Designing a helical minibinder against a tick Kunitz domain protein

Target, a BPTI/Kunitz inhibitor domain-containing protein from Amblyomma maculatum: MATTILRLRTMVVILIAYSPSLPFVKGAARSHRCLSAPTVEDCSIVRLKWSFIAGTNKCEHDFVCADHLNSFESERECNSTCPPVPTLKPKPKVYNCEYYLTHLYLCRKTSLSQHYDKRRILHIILWFTHCKGSESKVYSYDIYTHKCKDWSKYSPKIPK

Starting binder, 89 residues in three helices: SEAERLRRKLYDIIRALRKEEEELKPKFTDEERRESEEANKQQDFILSVLDTENYNDEEMRKFYLVAHVILSAVLEFILRVQRRIKAEQ

Predicted starting complex, target first:
């Protein structure tokens, strides 16, 4: 009676009940959150949070409206809720100044400096160091010249 | 274009941060007021670049990353002041 119904329902209905109440239902909800493009428009409070970016197929740390559905307090939470679609073969990564400029969250120290060149043009320099996978190197980006430098060959004076 | 999107995004971020800062301003310590003045100069630098430069998509993406560093520091200042005020209540 109850045992027979439970066993049949366990093999067929419990699989169905587990399936509808298990990750597939939550996965559908996560898909809707993950598909809503994050924004900073029309909100009074912006925060730095993790959002899934469909165009890059990954979670990224950026400014977003504090109450946005596609925003998470940690990378782990974002990846867990919005897992990336597996790629067939990732491209080789080149760990250089340009790579870290687009992945500054990998660098533990950033600072700014400025100077005037001999034509009296102001240069603002972003310095970034202690980057994951390149901890001994110093990088700089000059906003005026658009030049990204790898200082592994030199010992530059890094601003405080 | 992507440059136009990032440009508007920077204006929106600065607008939101300045609004939050203005709400905190009556409660600043003297040191926080000095830090706020420096934060405003840094935001003015971003606005000045946006007003005077016509960056293409690649240039604007790189500028956004630099601006992101600046604006992240402004946000951290705001959050630090909010934590101090909450601890004093």
């Amino acid at each position: 009676m109850a045992t027979t119904i439970l066993r049949l329902r366990t093999m067929v209905v419990i699989l169905i009940a587990y399936s509808p109440s298990l990750p597939f239902v939550k996965g559908a909800a996560r898909s809707h959150r993950c598909l809503s493009a994050p924004t900073v428009e029309d909100c009074s409070i912006v925060r730095l949070k993790w959002s899934f970016i469909a165009g890059t197929n990954k979670c990224e740390h950026d400014f977003v409206c504090a109450d946005h559905l596609n925003s998470f307090e940690s990378e782990r939470e974002c990846n867990s809720t919005c897992p990336p679609v597996p790629t067939l073969k990732p491209k080789p990564k080149v760990y250089n100044c340009e790579y870290y400029l687009t992945h500054l969250y990998l660098c533990r120290k950033t600072s700014l400096s400025q100077h005037y060149d001999k034509r009296r043009i102001l240069h603002i320099i972003l310095w970034f160091t202690h980057c994951k996978g390149s901890e001994s190197k110093v990088y700089s980006y000059d906003i005026y010249t658009h030049k990204c430098k790898d200082w592994s060959k030199y010992s530059p004076k890094i601003p405080k | 274009s992507e440059a136009e999107r990032l440009r508007r995004k920077l204006y929106d971020i600065i607008r939101a941060l300045r609004k939050e800062e203005e709400e905190l301003k009556p409660k600043f310590t003297d040191e926080e007021r000095r830090e706020s003045e420096e934060a405003n100069k840094q935001q003015d630098f971003i606005l000045s670049v946006l007003d005077t430069e016509n960056y293409n998509d690649e240039e604007m993406r790189k500028f956004y990353l630099v601006a992101h560093v600046i604006l992240s520091a402004v946000l951290e200042f705001i959050l630090r002041v909010q934590r101090r005020i909450k601890a004093e209540q």

On one side of the site, target Val40, Val46, Leu48 and Phe63 offer nonpolar surface among the charged Glu41, Arg47 and Asp62. The other side is largely hydrophobic and includes target Leu101, Leu112, Ile124, Leu126, Tyr141 and Ile143. Binder helix 1 lies along the first side, helix 2 reaches the second, and helix 3 spans both. All structures here are computed, so every effect on binding is a prediction, not a measurement. Mutations are always in the binder, and each step is compared with the incumbent, the best design up to that point.

Step 1 combines Glu20Arg, Phe45Arg, Phe63Tyr and Leu75Phe. Binder Glu20 forms a salt bridge with target Arg47, binder Phe45 and Phe63 meet target Ile143, and binder Leu75 rests against target Arg47, Leu48 and Phe63. The variant ranks far worse and cannot be placed reliably on the target. Charge repulsion at position 20 and a charge on hydrophobic surface at 45 are plausible causes, though neither is isolated.

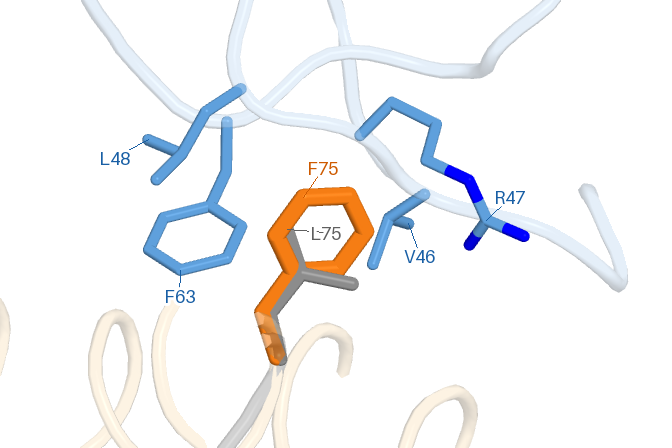
Leu75Phe overlaid on the earlier pose, with the old side chain gray, the new one orange, and target Val46, Arg47, Leu48 and Phe63 blue. Only one of the repeated predictions is pictured each time, with dashes for its possible hydrogen bonds; only those that persist from model to model count as bonds in the text.

Step 2 brings Lys9Glu, Glu59Leu, Lys62Ala and Leu79Pro. Binder Lys9 and Lys62 pair with target Asp62 and Glu98 respectively, while Glu59 contacts target His146 and Leu79 target Arg47. The set is predicted to be severely damaging, and no dependable binding arrangement emerges. Glutamate may repel target Asp62, and proline may disrupt helix 3.

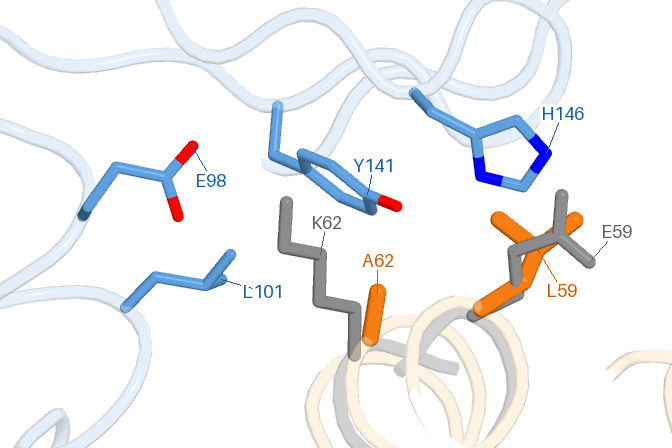
Lys62Ala and Glu59Leu overlaid on the earlier pose, near target Glu98, Leu101, Tyr141 and His146.

Step 3 is Asp12Leu in helix 1, where the aspartate sits close to the negative charge of target Glu41. The modelled interface improves, and this design becomes the incumbent. Leu12 lies against target Val40 and Glu41, and binder Arg8 gains contact with that glutamate. The benefit probably comes from exchanging repulsion for nonpolar contact.

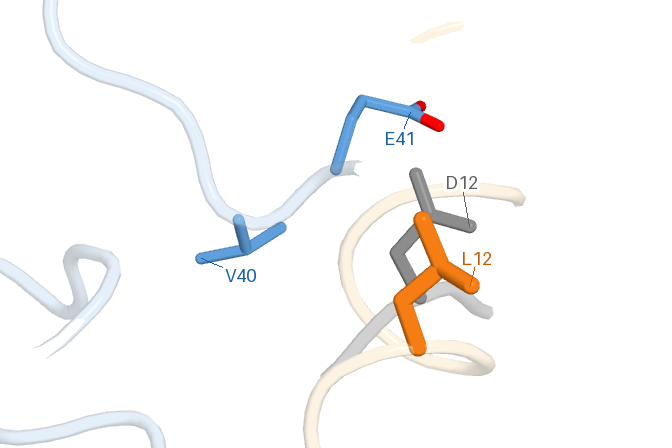
Asp12Leu beside target Val40 and Glu41.

Step 4 tries His68Tyr in helix 3, whose histidine contacts target Leu48, Asp62 and Phe63 in the incumbent. The ranking is about the same, so the mutation is not kept. Tyrosine stays against target Leu48 and Phe63 but exchanges the Asp62 contact for a hydrogen bond to target His61, apparently an even trade.

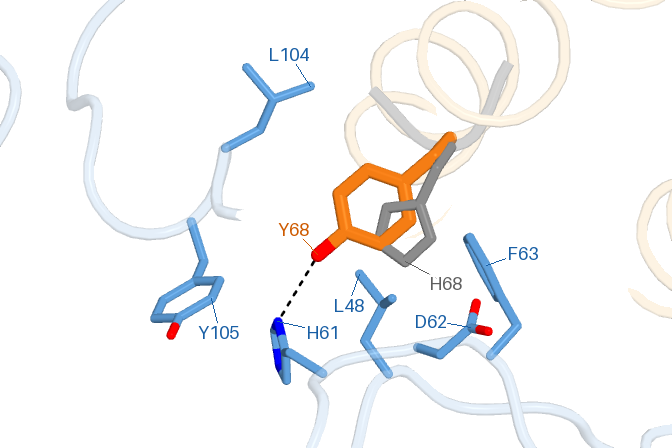
His68Tyr among target Leu48, His61, Asp62, Phe63 and Leu104.

Step 5 makes Ala16Tyr, Lys19Pro, Tyr55Asp and His68Arg. Binder Ala16 sits on target Val46, Lys19 and Tyr55 graze target Ser44 and Ile143 respectively, and His68 meets target Leu48, Asp62 and Phe63. The variant underperforms in silico. Tyr16 hydrogen bonds to the target backbone and Arg68 pairs with target Asp62, but binder Ile13 loses target Val40 and binder Leu17 loses target Val46. Proline within helix 1 may cost more than the new polar contacts return.

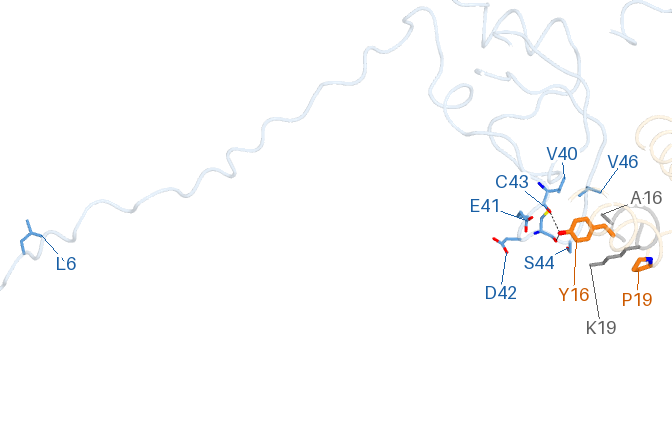
Ala16Tyr and Lys19Pro near target Val40, Cys43, Ser44 and Val46.

Step 6 introduces Ile13Val, Tyr64Asn, Ile70Val and Leu71Met. Binder Ile13 and Leu71 both touch target Phe63, Tyr64 hydrogen bonds to target Asp62, and Ile70 meets target Leu112. The modelled interaction gets much weaker. Val13 and Met71 keep their partners, whereas Asn64 has no lasting contact and Val70 hardly reaches target Leu112. The shorter side chains on helix 3 are the likelier cause.

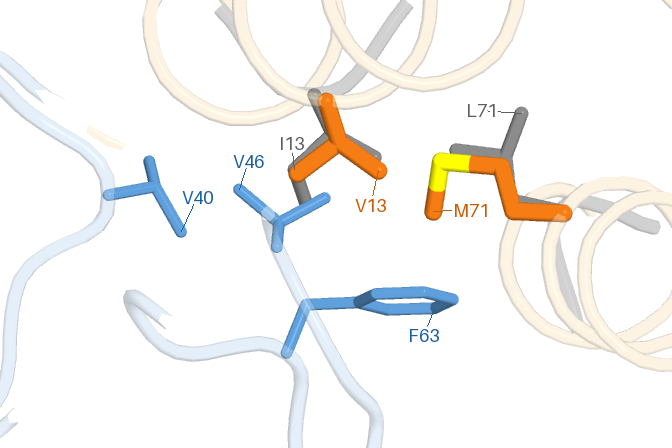
Ile13Val and Leu71Met with target Val40, Val46 and Phe63.

Step 7, Lys9Tyr, replaces a helix 1 lysine that lies along target Val40 and forms a salt bridge with target Asp62. The design ranks far worse. Tyrosine retains the valine contact and hydrogen bonds to target Thr39, but the salt bridge is gone, and binder Phe45 loses target Ile143. A neutral hydrogen bond seems a poor substitute for this charge pair.

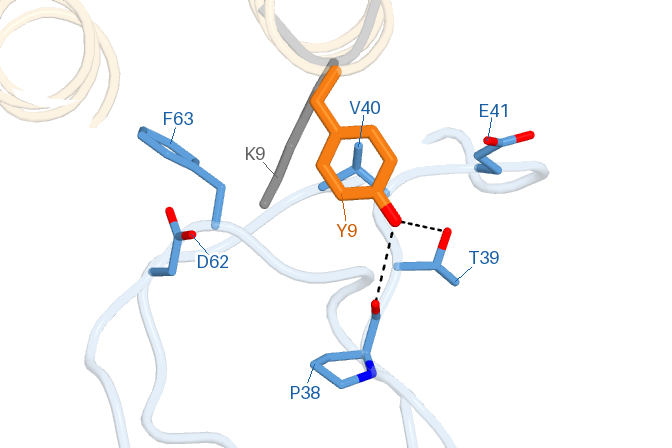
Lys9Tyr near target Thr39, Val40 and Asp62.

Step 8, Lys62Gly, removes a helix 3 side chain that leans on target Tyr141. It is predicted to be tolerated, and the incumbent stays. Glycine makes no steady contact, and other binder residues lose contacts with target Thr102, Ile143 and His146. The lysine appears to contribute little overall.

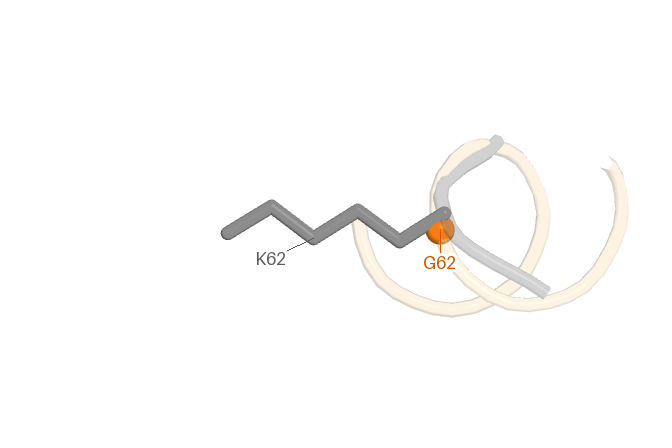
Lys62Gly, with the old binder overlaid on the new pose and no target residue near enough to draw.

Step 9 tests Ala16Tyr alone, at the alanine that touches target Val46. The ranking hardly moves, and the mutation is not adopted. Tyrosine hydrogen bonds to the backbone of target Val40, Asp42 and Cys43, while binder Leu12, Ile13 and Leu17 all give up some packing. Gains and losses seem to cancel, which suggests that the decline in step 5 involves the other mutations.

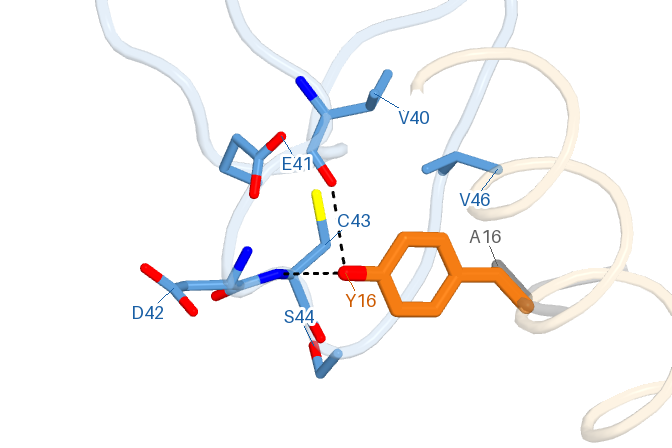
Ala16Tyr beside target Val40, Asp42, Cys43 and Val46.

Step 10 is Leu79Met, at a helix 3 leucine resting on target Arg47. The modelled interaction is about as strong as before, and the incumbent holds. Methionine only brushes the arginine and binder Leu17 loses target Val46, so close packing at 79 may not be essential.

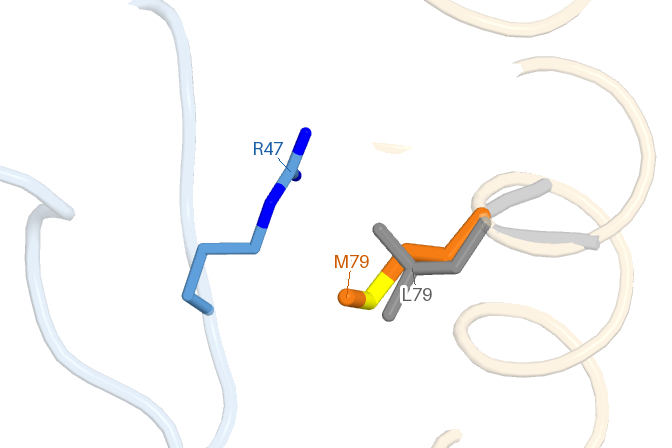
Leu79Met next to target Arg47.

Step 11 alters helix 3 with Glu59Asn, Tyr64Ser, Val66Ala and Leu75Tyr. Glu59 touches target His146, Tyr64 bonds to target Asp62, Val66 covers target Leu126, Tyr141 and Ile143, and Leu75 meets target Arg47, Leu48 and Phe63. The modelled interface deteriorates sharply. Asn59 and Tyr75 retain their partners, but Ser64 disengages and Ala66 no longer reaches target Leu126. As in step 6, losing Tyr64 is a suspect, here alongside thinner hydrophobic packing.

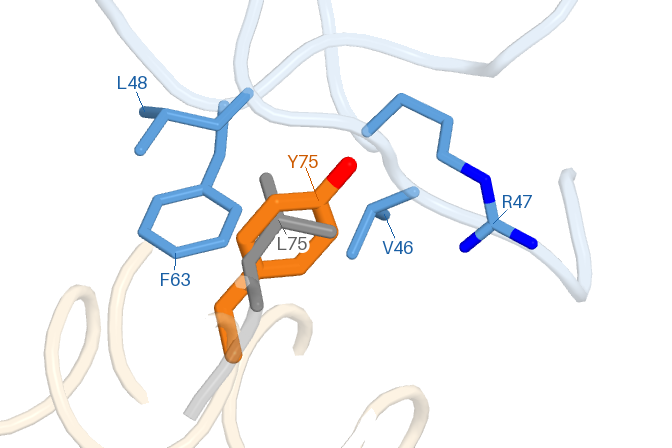
Leu75Tyr with target Val46, Arg47, Leu48 and Phe63.

Step 12 groups Leu17Gln, Glu23Met, Ile70Asn and Leu71Val. Binder Leu17, Ile70 and Leu71 contact target Val46, Leu112 and Phe63 respectively, and Glu23 has no regular partner. The result ranks worse. Val71 keeps its contact and Met23 makes none, while Gln17 leaves target Val46 and Asn70 only skims target Leu112. Polar amides probably suit these nonpolar surfaces poorly.

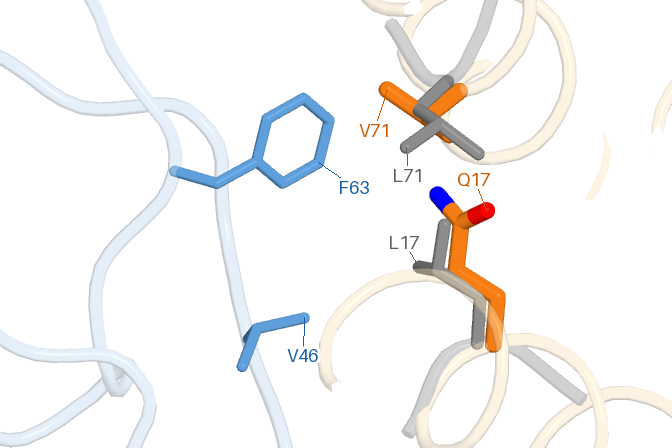
Leu71Val and Leu17Gln near target Val46 and Phe63.

Step 13, Lys62Arg, again changes the lysine lying against target Tyr141. This mutation is predicted to be damaging. Arginine hydrogen bonds to the backbone of target Ile143 and Tyr144 and contacts His146, while nearby contacts rearrange. Its bulk may force a less favorable fit, but the contacts lost elsewhere also vanish with the tolerated glycine, so they do not explain the result.

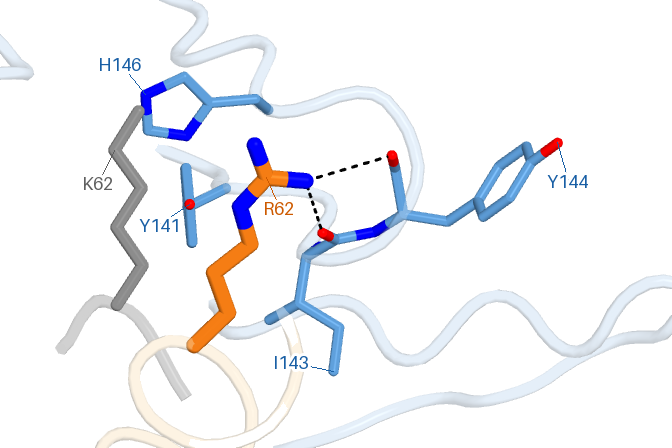
Lys62Arg beside target Tyr141, Ile143, Tyr144 and His146.

Step 14 makes Gln82Glu late in helix 3, where glutamine just reaches target Arg47. The design ranks level with the incumbent and is not kept. Glutamate forms a salt bridge with that arginine, but such a pair at the rim may gain little over contact with water.

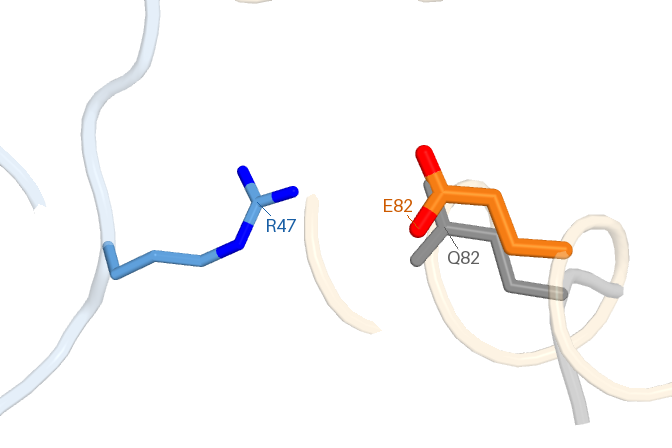
Gln82Glu next to target Arg47.

Step 15 applies Glu23Arg, Phe45Tyr, Tyr55Asp and Leu65Phe. Binder Phe45 covers target Ile124 and Ile143, and Leu65 meets target Leu101 and Thr102. Binder Tyr55, in a loop, has only a glancing contact, and Glu23 none that lasts. The combination underperforms in silico. Tyr45 and Phe65 preserve the earlier contacts, with Tyr45 adding target Leu122, and neither Arg23 nor Asp55 engages. Binder Glu58 now approaches target Glu98, so repulsion may contribute, but the cause is unclear.

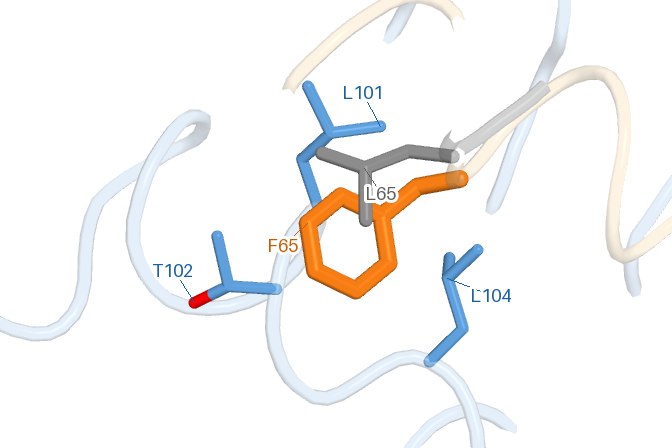
Leu65Phe with target Leu101, Thr102 and Leu104.

Step 16 consists of Leu12Tyr, Glu20Leu, Glu59Gln and Tyr64Ile. Leu12 touches target Val40 and Glu41, Glu20 pairs with target Arg47, Glu59 meets target His146, and Tyr64 bonds to target Asp62. The modelled interaction becomes far weaker. Tyr12 holds its contacts and Gln59 adds a hydrogen bond to the histidine, but Leu20 cannot form the salt bridge and Ile64 loses the aspartate. Those missing polar interactions are the likeliest explanation.

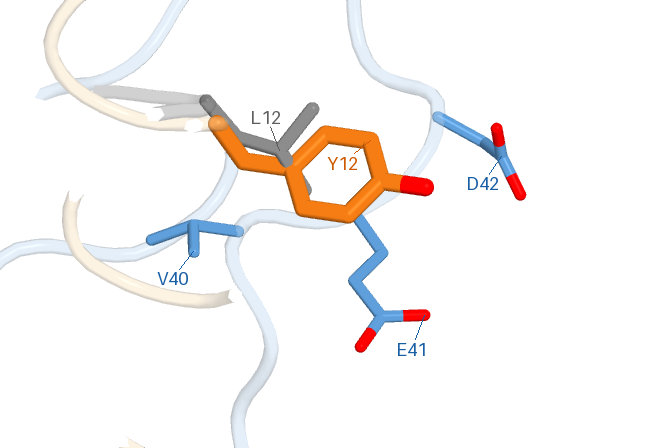
Leu12Tyr beside target Val40, Glu41 and Asp42.

Step 17 combines Tyr11Arg, Lys62Gly, Leu65Ala and His68Tyr. Binder Tyr11 has no stable target contact, Lys62 leans on target Tyr141, Leu65 on target Leu101 and Thr102, and His68 on target Leu48, Asp62 and Phe63. The variant outperforms the incumbent in silico and replaces it. Arg11 remains unengaged and Gly62 scarcely meets the target. Ala65 contacts target Leu101 and Leu104, while Tyr68 fits against target Leu48, Phe63 and Leu104 and hydrogen bonds to the side chain and backbone of target His61. Lys62Gly and His68Tyr are each neutral alone, so smaller neighbors may let the tyrosine settle more closely, although an effect of Arg11 cannot be excluded.

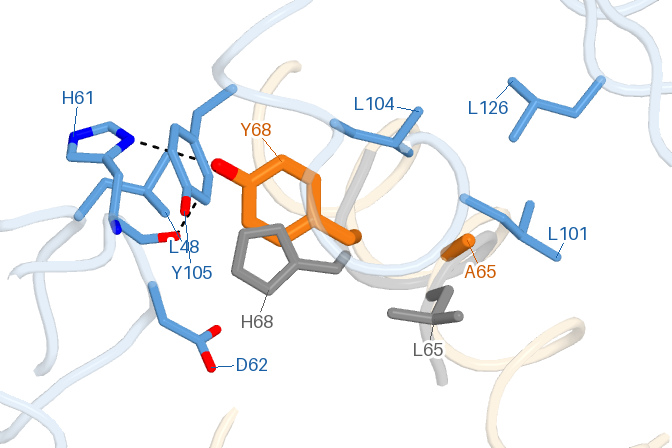
His68Tyr and Leu65Ala among target Leu48, His61, Asp62, Leu101 and Leu104.

The best design overall carries Asp12Leu from step 3 and Tyr11Arg, Lys62Gly, Leu65Ala and His68Tyr from step 17. It ranks far better than the start, and its interface is predicted with confidence.

Final binder: SEAERLRRKLRLIIRALRKEEEELKPKFTDEERRESEEANKQQDFILSVLDTENYNDEEMRGFYAVAYVILSAVLEFILRVQRRIKAEQ

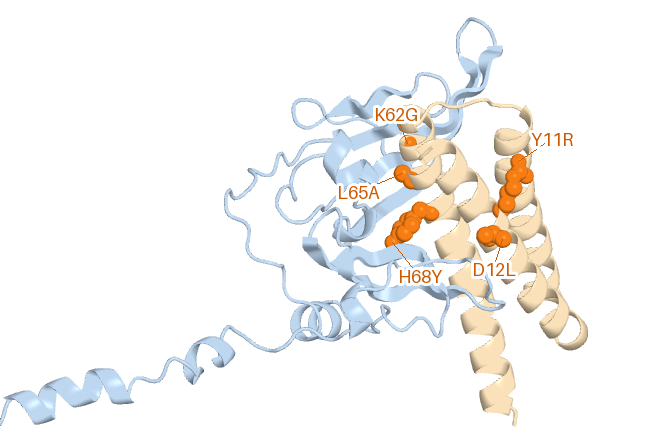
The final complex, with the target pale blue, the binder pale orange, and side chains that differ from the start as orange spheres.

The predictions favor a binder that complements this target's charges and covers its hydrophobic surface. On helix 1, that means lysine at 9 for target Asp62 and leucine instead of an acid at 12, beside target Val40 and Glu41. Single mutations support both choices. Binder Glu20, paired with target Arg47, and binder Tyr64, bonded to target Asp62, also look worth keeping: every variant replacing either ranks far worse, though always with other mutations present.

The modelled nonpolar contact rests on binder Ile13, Leu17, Leu71 and Leu75 around target Val40, Val46, Leu48 and Phe63, and on binder Phe45, Phe63, Val66, Val69 and Ile70 across target Leu112, Ile124, Leu126 and Ile143. Tyrosine at 68 is favored as part of a set with small residues at 62 and 65 and arginine at 11. The predictions argue against arginine at 62 and, less directly, against prolines in the helices or shorter, more polar residues at 17 and 70. Extra polar bonds from positions 16 and 82 bring no predicted gain on their own.